# Substitutions in a minibinder against phosphopantetheine adenylyltransferase

The target is phosphopantetheine adenylyltransferase from Actinomycetes.

Target sequence: MRIAVCPGSFDPLTLGHVDVVRRARTMFDEVVVVVAHNAAKRALLDVDERVELAAGALADVDGVRVLATSGLLADAVRELGACAVVKGLRGGADVDAEVPMALMNRHLSGVETVFVLGDPALSHIASSLVKDVARHGGPIEDLVPAPVAAAVRRALAAQGQQRGPADAGARRGGDGR

Starting binder: GISEEQKEEFIELLLEFSEPLLKAFREYNEEFTEEVDVNDEEAMRELYEEHFDDFLFFVQYPD

Predicted structure:
């Protein structure tokens, strides 16, 4: 049984991430999406929510599991009996950084990194781009799964409520508030 | 955790690829603003030691 791990923060999960996992499943009997918790970096979405959203988005793909970790990827690889780390290789992405990261992950875990080429239309859409677009009121429904878009908008709206309405400007729409 | 020997080996790998790794790390962590000469091995070693957990996490879970 050949098991691959697909690691990341997935904050948020993108259509590029989903595409990579689907493609990896054609090469491995099981793909485990490993959602990392990084206490040193503020996430938009809680780790439990990121796990739930990924599991929902991939529910129609047999042989996919989602779990969270705050530990080493190498430990997850050993506990799962995984034979590979799988990552997407972005269009226009510089392989100069991906190669050393793969070598370091081989050093830590003992397994190779397999790169899949994503759909050019989805080219591993960056989570930071999704957040920037959403913060500026732009559409994200073509970048992420629908439940993810809703979660991102809810998380951003919650941040705005903590600050309260700004009092500048005569056109302040009092109403509907 | 990793052993001290594994940590030393990891830092040697980081040093070998400082320029592409640091460029990618700055894109990953926009709050990281330290300026350093990537050709100054002593300065780079100090940077990797000071921020070891961040680079270890980044390599495993870059986004």
């Amino acid at each position: 049984m050949r098991i691959a791990v697909c690691p990341g923060s997935f904050d948020p999960l993108t259509l590029g991430h989903v595409d990579v996992v689907r493609r990896a499943r054609t090469m491995f009997d099981e793909v485990v999406v490993v959602v990392a918790h990084n206490a040193a970096k503020r996430a938009l979405l809680d780790v439990d929510e990121r796990v739930e959203l990924a599991a929902g988005a991939l529910a129609d793909v047999d042989g996919v599991r989602v779990l969270a970790t705050s530990g080493l990827l190498a430990d997850a690889v050993r506990e799962l009996g995984a034979c590979a780390v799988v990552k997407g290789l972005r269009g226009g992405a510089d392989v100069d950084a991906e190669v050393p990261m793969a070598l370091m992950n081989r050093h830590l875990s003992g397994v190779e990194t397999v790169f899949v080429l994503g759909d050019p239309a989805l080219s591993h859409i960056a989570s930071s781009l999704v957040k920037d677009v959403a913060r500026h009121g732009g559409p994200i429904e073509d970048l992420v799964p629908a439940p993810v878009a809703a979660a991102v908008r809810r998380a951003l709206a919650a941040q705005g409520q903590q600050r309260g309405p700004a009092d500048a400007g005569a056109r302040r729409g009092g109403d509907g508030r | 955790g990793i052993s001290e020997e594994q940590k030393e080996e990891f830092i040697e790998l980081l040093l070998e690829f400082s320029e592409p790794l640091l460029k990618a790390f700055r894109e990953y962590n926009e709050e990281f603003t330290e300026e350093v000469d990537v050709n100054d091995e002593e300065a780079m070693r100090e940077l990797y030691e000071e921020h070891f957990d961040d680079f270890l996490f980044f390599v495993q879970y870059p986004d």

All structures and changes in binding described here are computed predictions, untested by experiment.

## Candidate 1: Asn29Asp/His51Tyr/Phe57Val/Pro62Gly

How do these four substitutions compare with the parent, the best design so far?

Result: Predicted affinity is about the same, so the starting binder remains the parent. Asp29 adds a salt bridge to target Arg42, which Tyr51 only grazes. Val57 largely gives up the phenylalanine's packing on target Ala36 and Asn38. Gly62 trades contact with target Met101 for backbone hydrogen bonding to target Ser9. Gains and losses may cancel.

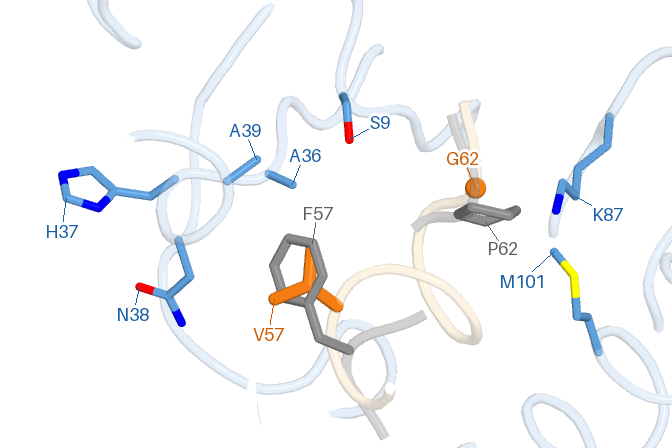
Phe57Val and Pro62Gly near target Ser9, Ala36, Asn38 and Met101, with old side chains gray, new ones orange and target residues blue. Here and below, any dashes link polar atoms that lie close in one sampled model; a bond that most other predictions lack is treated as absent in the text.

## Candidate 2: Phe17Leu

What happens with leucine at this position in the binder's first helix?

Result: Predicted affinity falls sharply, and the parent stays. Phe17 lies against target Pro100 and Leu103, while leucine reaches only Pro100. Both side chains are hydrophobic, so the flat ring's shape probably matters.

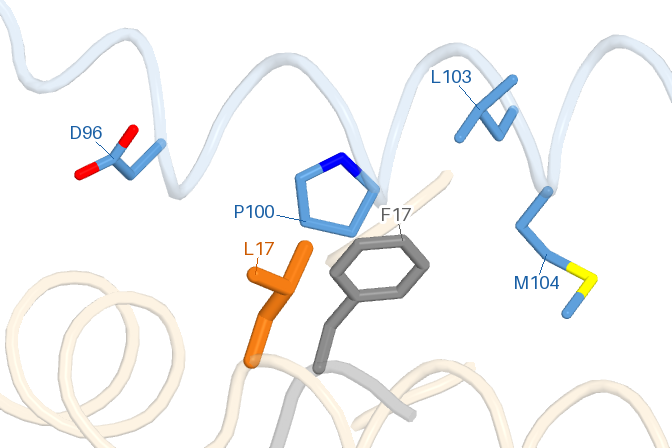
Phe17Leu beside target Pro100 and Leu103.

## Candidate 3: Pro62Ser

What does serine do in the binder's C-terminal tail?

Result: This candidate is predicted to bind better and becomes the parent. Proline's contact with target Met101 gives way to a backbone hydrogen bond with target Lys87. Next door, binder Asp63 gains packing on target Gly8 and hydrogen bonds to the backbone of target Ser9 and Phe10. Removing proline's rigid ring may let the tail settle against this loop.

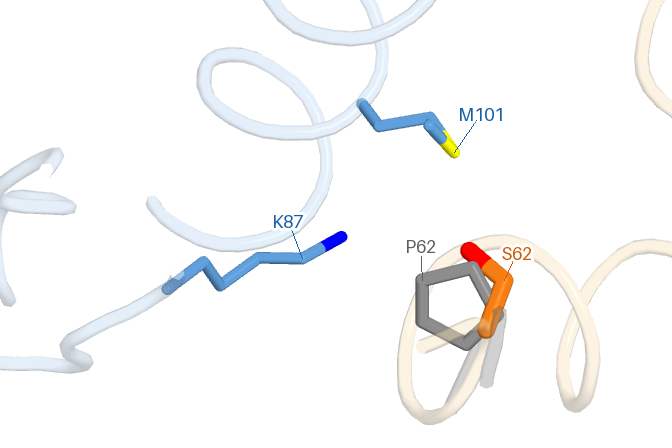
Pro62Ser with target Lys87 and Met101.

## Candidate 4: Asp63Asn

Does the charge on the binder's last side chain matter?

Result: Predicted affinity barely moves, and the parent is kept. Asp63 hydrogen-bonds to target Ser9, Phe10, His17 and Arg90. Asn63 keeps the backbone bond to target His17, but now bonds to the backbone of target Pro7 and Gly88 and rests on Lys87. One polar network seems to replace another of similar value.

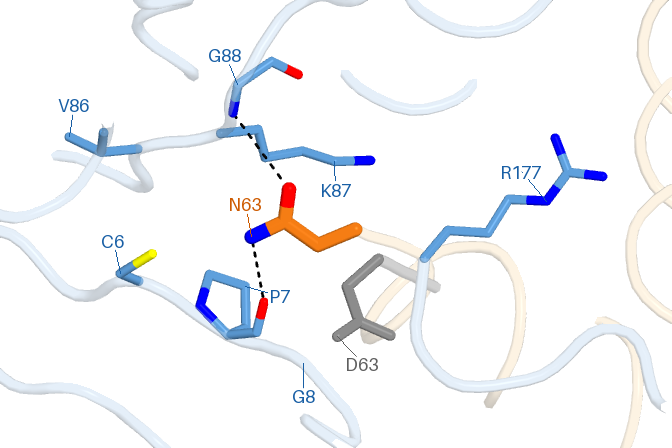
Asp63Asn among target Pro7, Gly8, Lys87 and Gly88.

## Candidate 5: Pro20Ala/Asn29Arg/Glu31Gln/Asp54Glu

How does the binder respond to substitutions spread over both helices and the connecting loop?

Result: It scores below the parent and is dropped. Ala20 touches target Asp96 as proline does, and the other three positions have no lasting target contact before or after. Binder Asp63 loses its backbone bond to target Arg90, but the contacts single out no substitution as the cause.

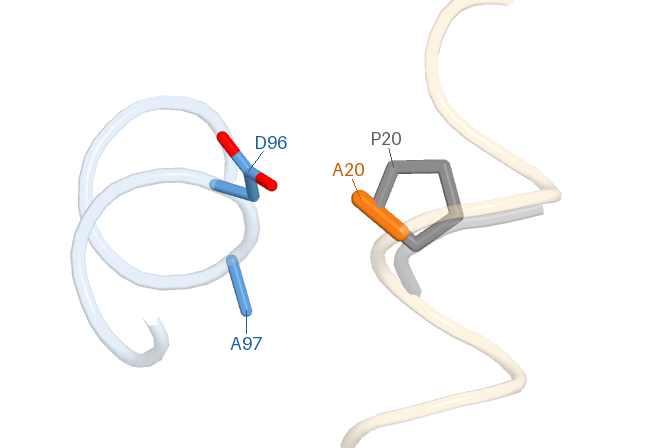
Pro20Ala next to target Asp96 and Ala97.

## Candidate 6: Tyr61Met

What follows when methionine replaces the tyrosine ending the second helix?

Result: The binder is predicted to bind far worse, so Tyr61 stays. Tyrosine packs against target Pro7, Ala36, Thr69 and Leu73 and hydrogen-bonds to the backbone of Gly71 and Leu73. Methionine touches only target Ser9, and the binder shifts position. With neither ring nor hydroxyl, it apparently cannot anchor this site.

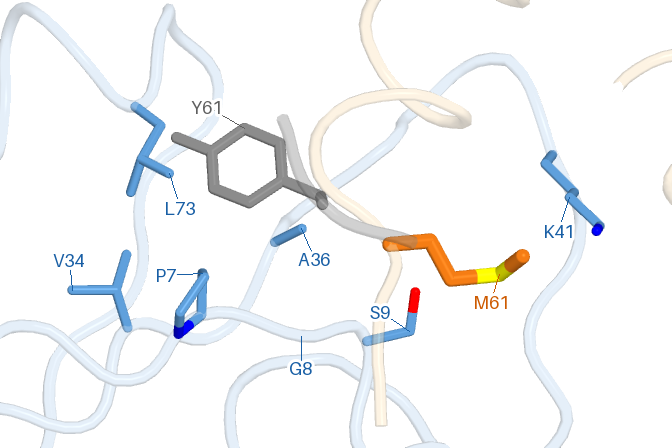
Tyr61Met with target Pro7, Ser9, Ala36 and Leu73.

## Candidate 7: Phe58Leu

How does leucine compare with phenylalanine here in the second helix?

Result: Predicted affinity drops steeply, and the substitution is discarded. Phe58 sits against target Met101, which leucine hardly reaches. Binder Pro20 and Leu21 also lose contact with target Asp96 and Pro100, respectively. The ring may both cover the methionine and help position the first helix.

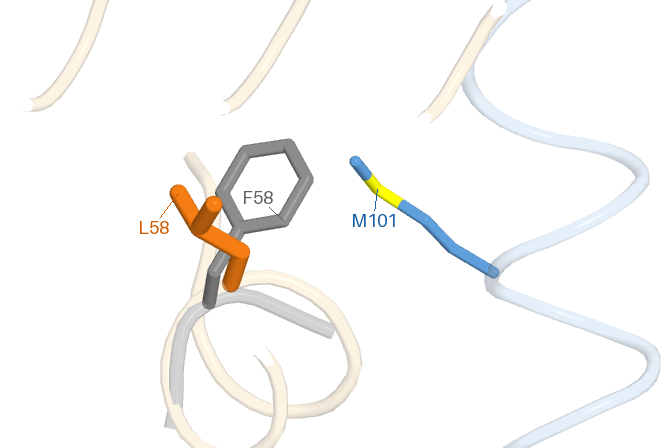
Phe58Leu beside target Met101.

## Candidate 8: Ser62Trp

What does a large aromatic side chain do in the tail?

Result: This candidate is predicted to bind worse, leaving Ser62 in place. Tryptophan retains the backbone bond to target Lys87 and adds packing on target Ala97 and Met101. Those contacts do not explain the decline, though the bulk may be awkward to accommodate.

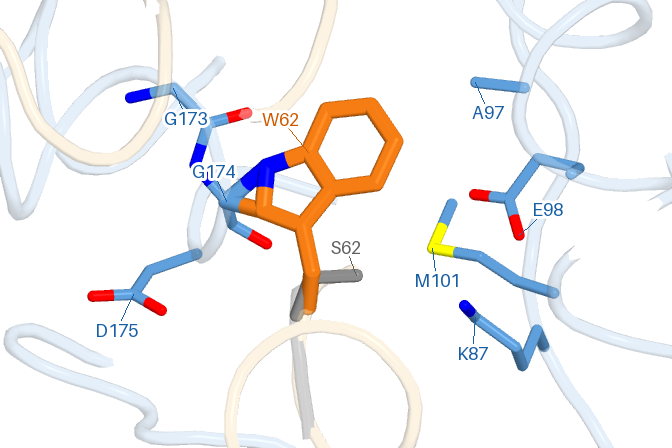
Ser62Trp near target Lys87, Ala97 and Met101.

## Candidate 9: Glu31Asp

What is the effect of shortening an acidic side chain in the connecting loop?

Result: The candidate scores level with the parent, which is retained. Glu31 forms a salt bridge with target Arg42 in the starting design, but in this parent it has no persistent target contact. Neither does Asp31, which probably explains the tie.

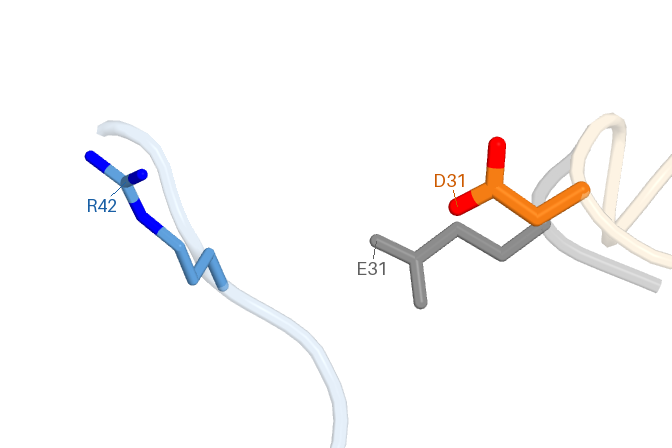
Glu31Asp with target Arg42.

## Candidate 10: Leu14Lys

How does a positive charge fare on the first helix?

Result: Predicted affinity falls, so Leu14 is kept. Both side chains contact target Met104, but lysine brings a charge to a nonpolar surface, a likely cost. The tail also loosens: binder Ser62 loses its bond to target Lys87, and Asp63 its contacts with target Gly8 and Phe10.

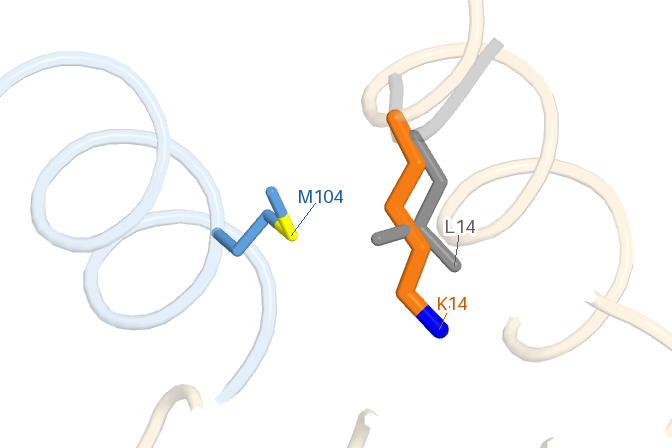
Leu14Lys against target Met104.

## Candidate 11: Asp54Asn/Leu56Met/Tyr61Trp/Asp63Ala

What comes of four substitutions in the second helix and tail?

Result: The combination scores below the parent and is set aside. Trp61 packs broadly, adding target Gly8 and Val34, but lacks tyrosine's hydrogen bonds to target Gly71 and Leu73. Ala63 loses the aspartate's polar network, Met56 leaves target Leu72, and position 54 still makes no stable contact. Lost hydrogen bonds are a plausible cause, although no substitution is isolated.

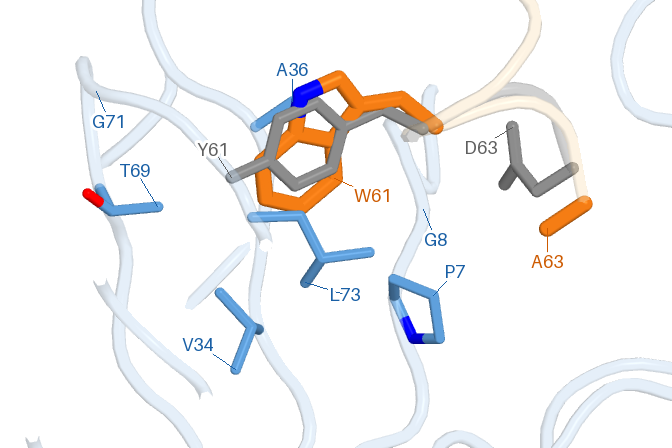
Tyr61Trp and Asp63Ala with target Pro7, Gly8, Val34, Gly71 and Leu73.

## Candidate 12: Leu13Met

What does a longer, unbranched side chain do at this first-helix position?

Result: Predicted affinity rises, making this the new parent. Met13 keeps leucine's contacts with target Met104 and His107 and extends to Leu103. Its flexibility probably suits this helical surface, even though binder Asp63 loses a backbone bond to target Arg90.

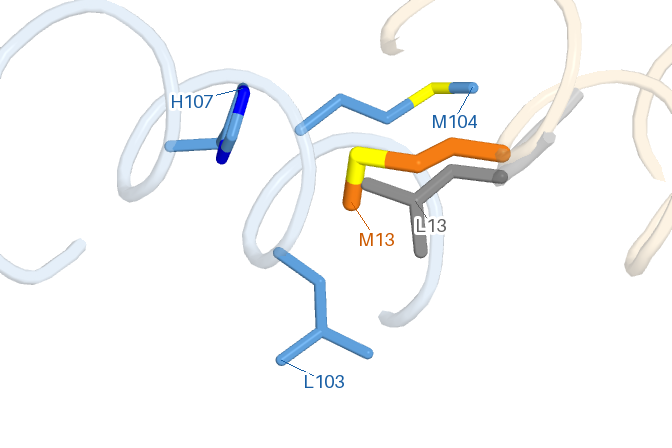
Leu13Met against target Leu103, Met104 and His107.

## Candidate 13: Phe10Val/Phe17His/Tyr28Phe/Asp63Asn

What happens when three first-helix aromatics change along with the last residue?

Result: The candidate scores above the parent, and all four substitutions carry forward. Val10 keeps target Leu108 but releases Met104. Binder His17 keeps a flat ring on target Pro100, and Phe28, like tyrosine, only brushes target Lys41. Asn63 adopts the contacts seen in candidate 4, where it makes little difference alone. Binder Gln6 and Leu21 gain target Leu108 and Ala97, respectively, while Leu56 loses target Leu72. The first helix may seat better, but no single substitution earns the credit.

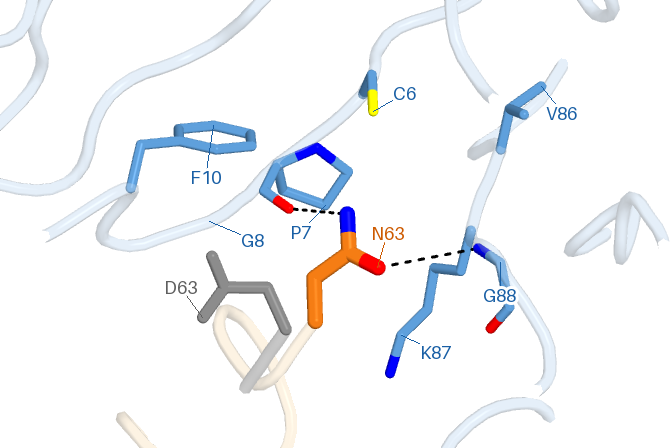
Asp63Asn with target Pro7, Lys87 and Gly88.

## Candidate 14: Gln60Asn

How does a shorter amide perform in the second helix?

Result: Predicted binding is essentially unchanged, and Gln60 stays. Asparagine preserves packing and backbone hydrogen bonding with target Leu73. It loses target Leu72, which binder Leu56 picks up, and adds a hydrogen bond to target Asn105. The exchange appears even.

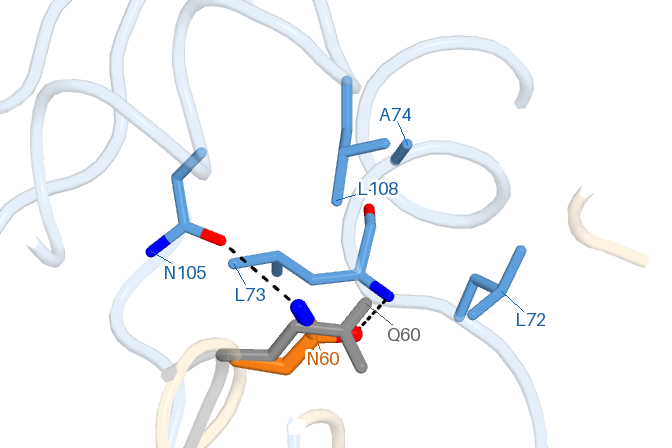
Gln60Asn near target Leu72, Leu73 and Asn105.

## Candidate 15: Glu30Asp

Does side-chain length matter at this loop position?

Result: The two designs score about alike, so the parent stands. Glu30 only skims target Ser128, and Asp30 has no regular target contact. There seems to be little to lose here.

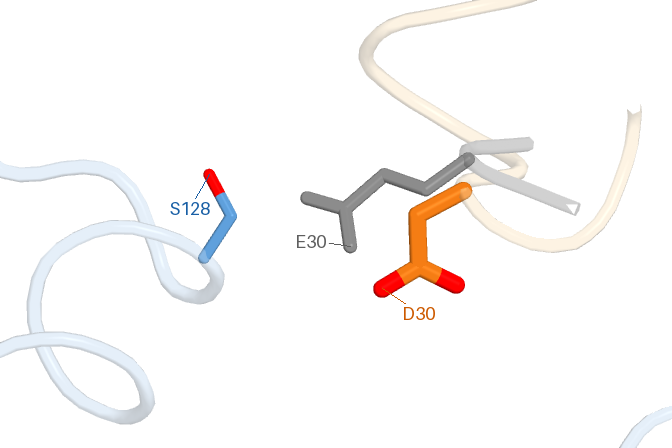
Glu30Asp beside target Ser128.

## Candidate 16: His17Glu/Leu21Gly/Phe28His/Gln60Ala

How do these substitutions across both helices affect the binder?

Result: It is predicted to bind much worse, and none is kept. Gly21 loses all of leucine's packing on target Ala97, Pro100 and Met104, and glycine can also destabilize a helix. Glu17 still touches target Pro100, but offers a charge in place of a ring. Ala60 touches target Leu73 but loses the hydrogen bond and target Leu72, while His28 loses a marginal contact with target Lys41. Several of these losses could contribute.

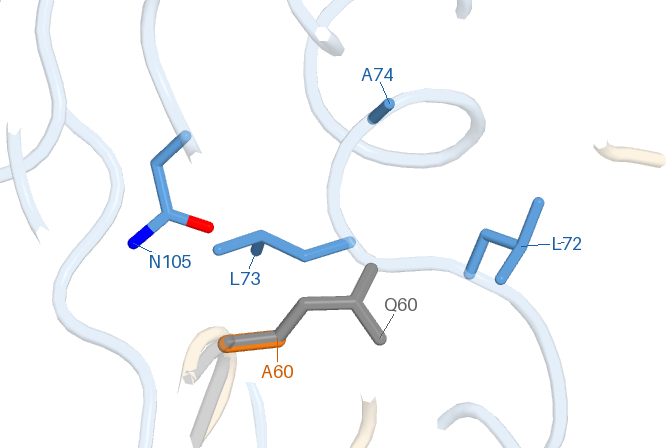
Gln60Ala with target Leu72 and Leu73.

## Candidate 17: Met13Ile

What does a beta-branched side chain do in place of methionine?

Result: The candidate scores far below the parent, so Met13 remains. Isoleucine touches target Met104 and His107 but misses Leu103. Binder Leu21 also loses target Ala97 and Met104, and Gln6 loses target Leu108. Leucine misses Leu103 too, so reach may be only part of the reason: branching close to the backbone may disturb how the helix sits.

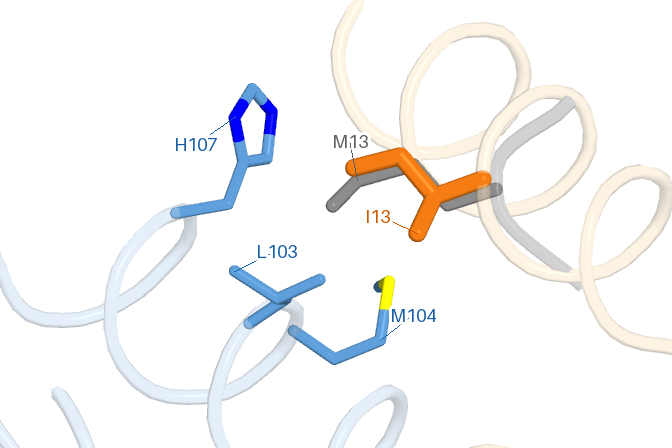
Met13Ile beside target Leu103, Met104 and His107.

## The final design

The best design is candidate 13, which carries Phe10Val/Leu13Met/Phe17His/Tyr28Phe/Pro62Ser/Asp63Asn. It is predicted to bind far better than the starting binder, with a confidently modelled interface.

Final binder: GISEEQKEEVIEMLLEHSEPLLKAFREFNEEFTEEVDVNDEEAMRELYEEHFDDFLFFVQYSN

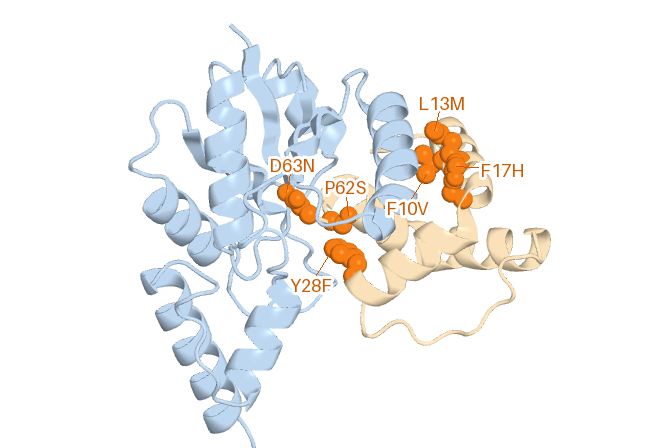
The final complex, with the target pale blue, the binder pale orange and side chains that differ from the start as orange spheres.

## What this target wants from a binder

Along the target helix bearing Pro100, Leu103, Met104 and His107, the predictions favor close, largely nonpolar packing. Binder position 13 does best with methionine, and position 14 prefers leucine to lysine. Position 17 appears to suit a flat ring, either phenylalanine or histidine. Leu21 also covers this surface, though its contribution is never isolated.

On the binder's second helix, the predictions favor Phe58 against target Met101 and Tyr61 for both packing and hydrogen bonds to the backbone of target Gly71 and Leu73. Either glutamine or asparagine serves at position 60. In the tail, serine is preferred at 62, and aspartate or asparagine supplies hydrogen bonds at 63. Loop positions 30 and 31 tolerate either acidic residue.

The predictions argue against leucine at 17 or 58, methionine at 61, isoleucine at 13, lysine at 14 and tryptophan at 62. Extra contacts alone do not guarantee higher predicted affinity.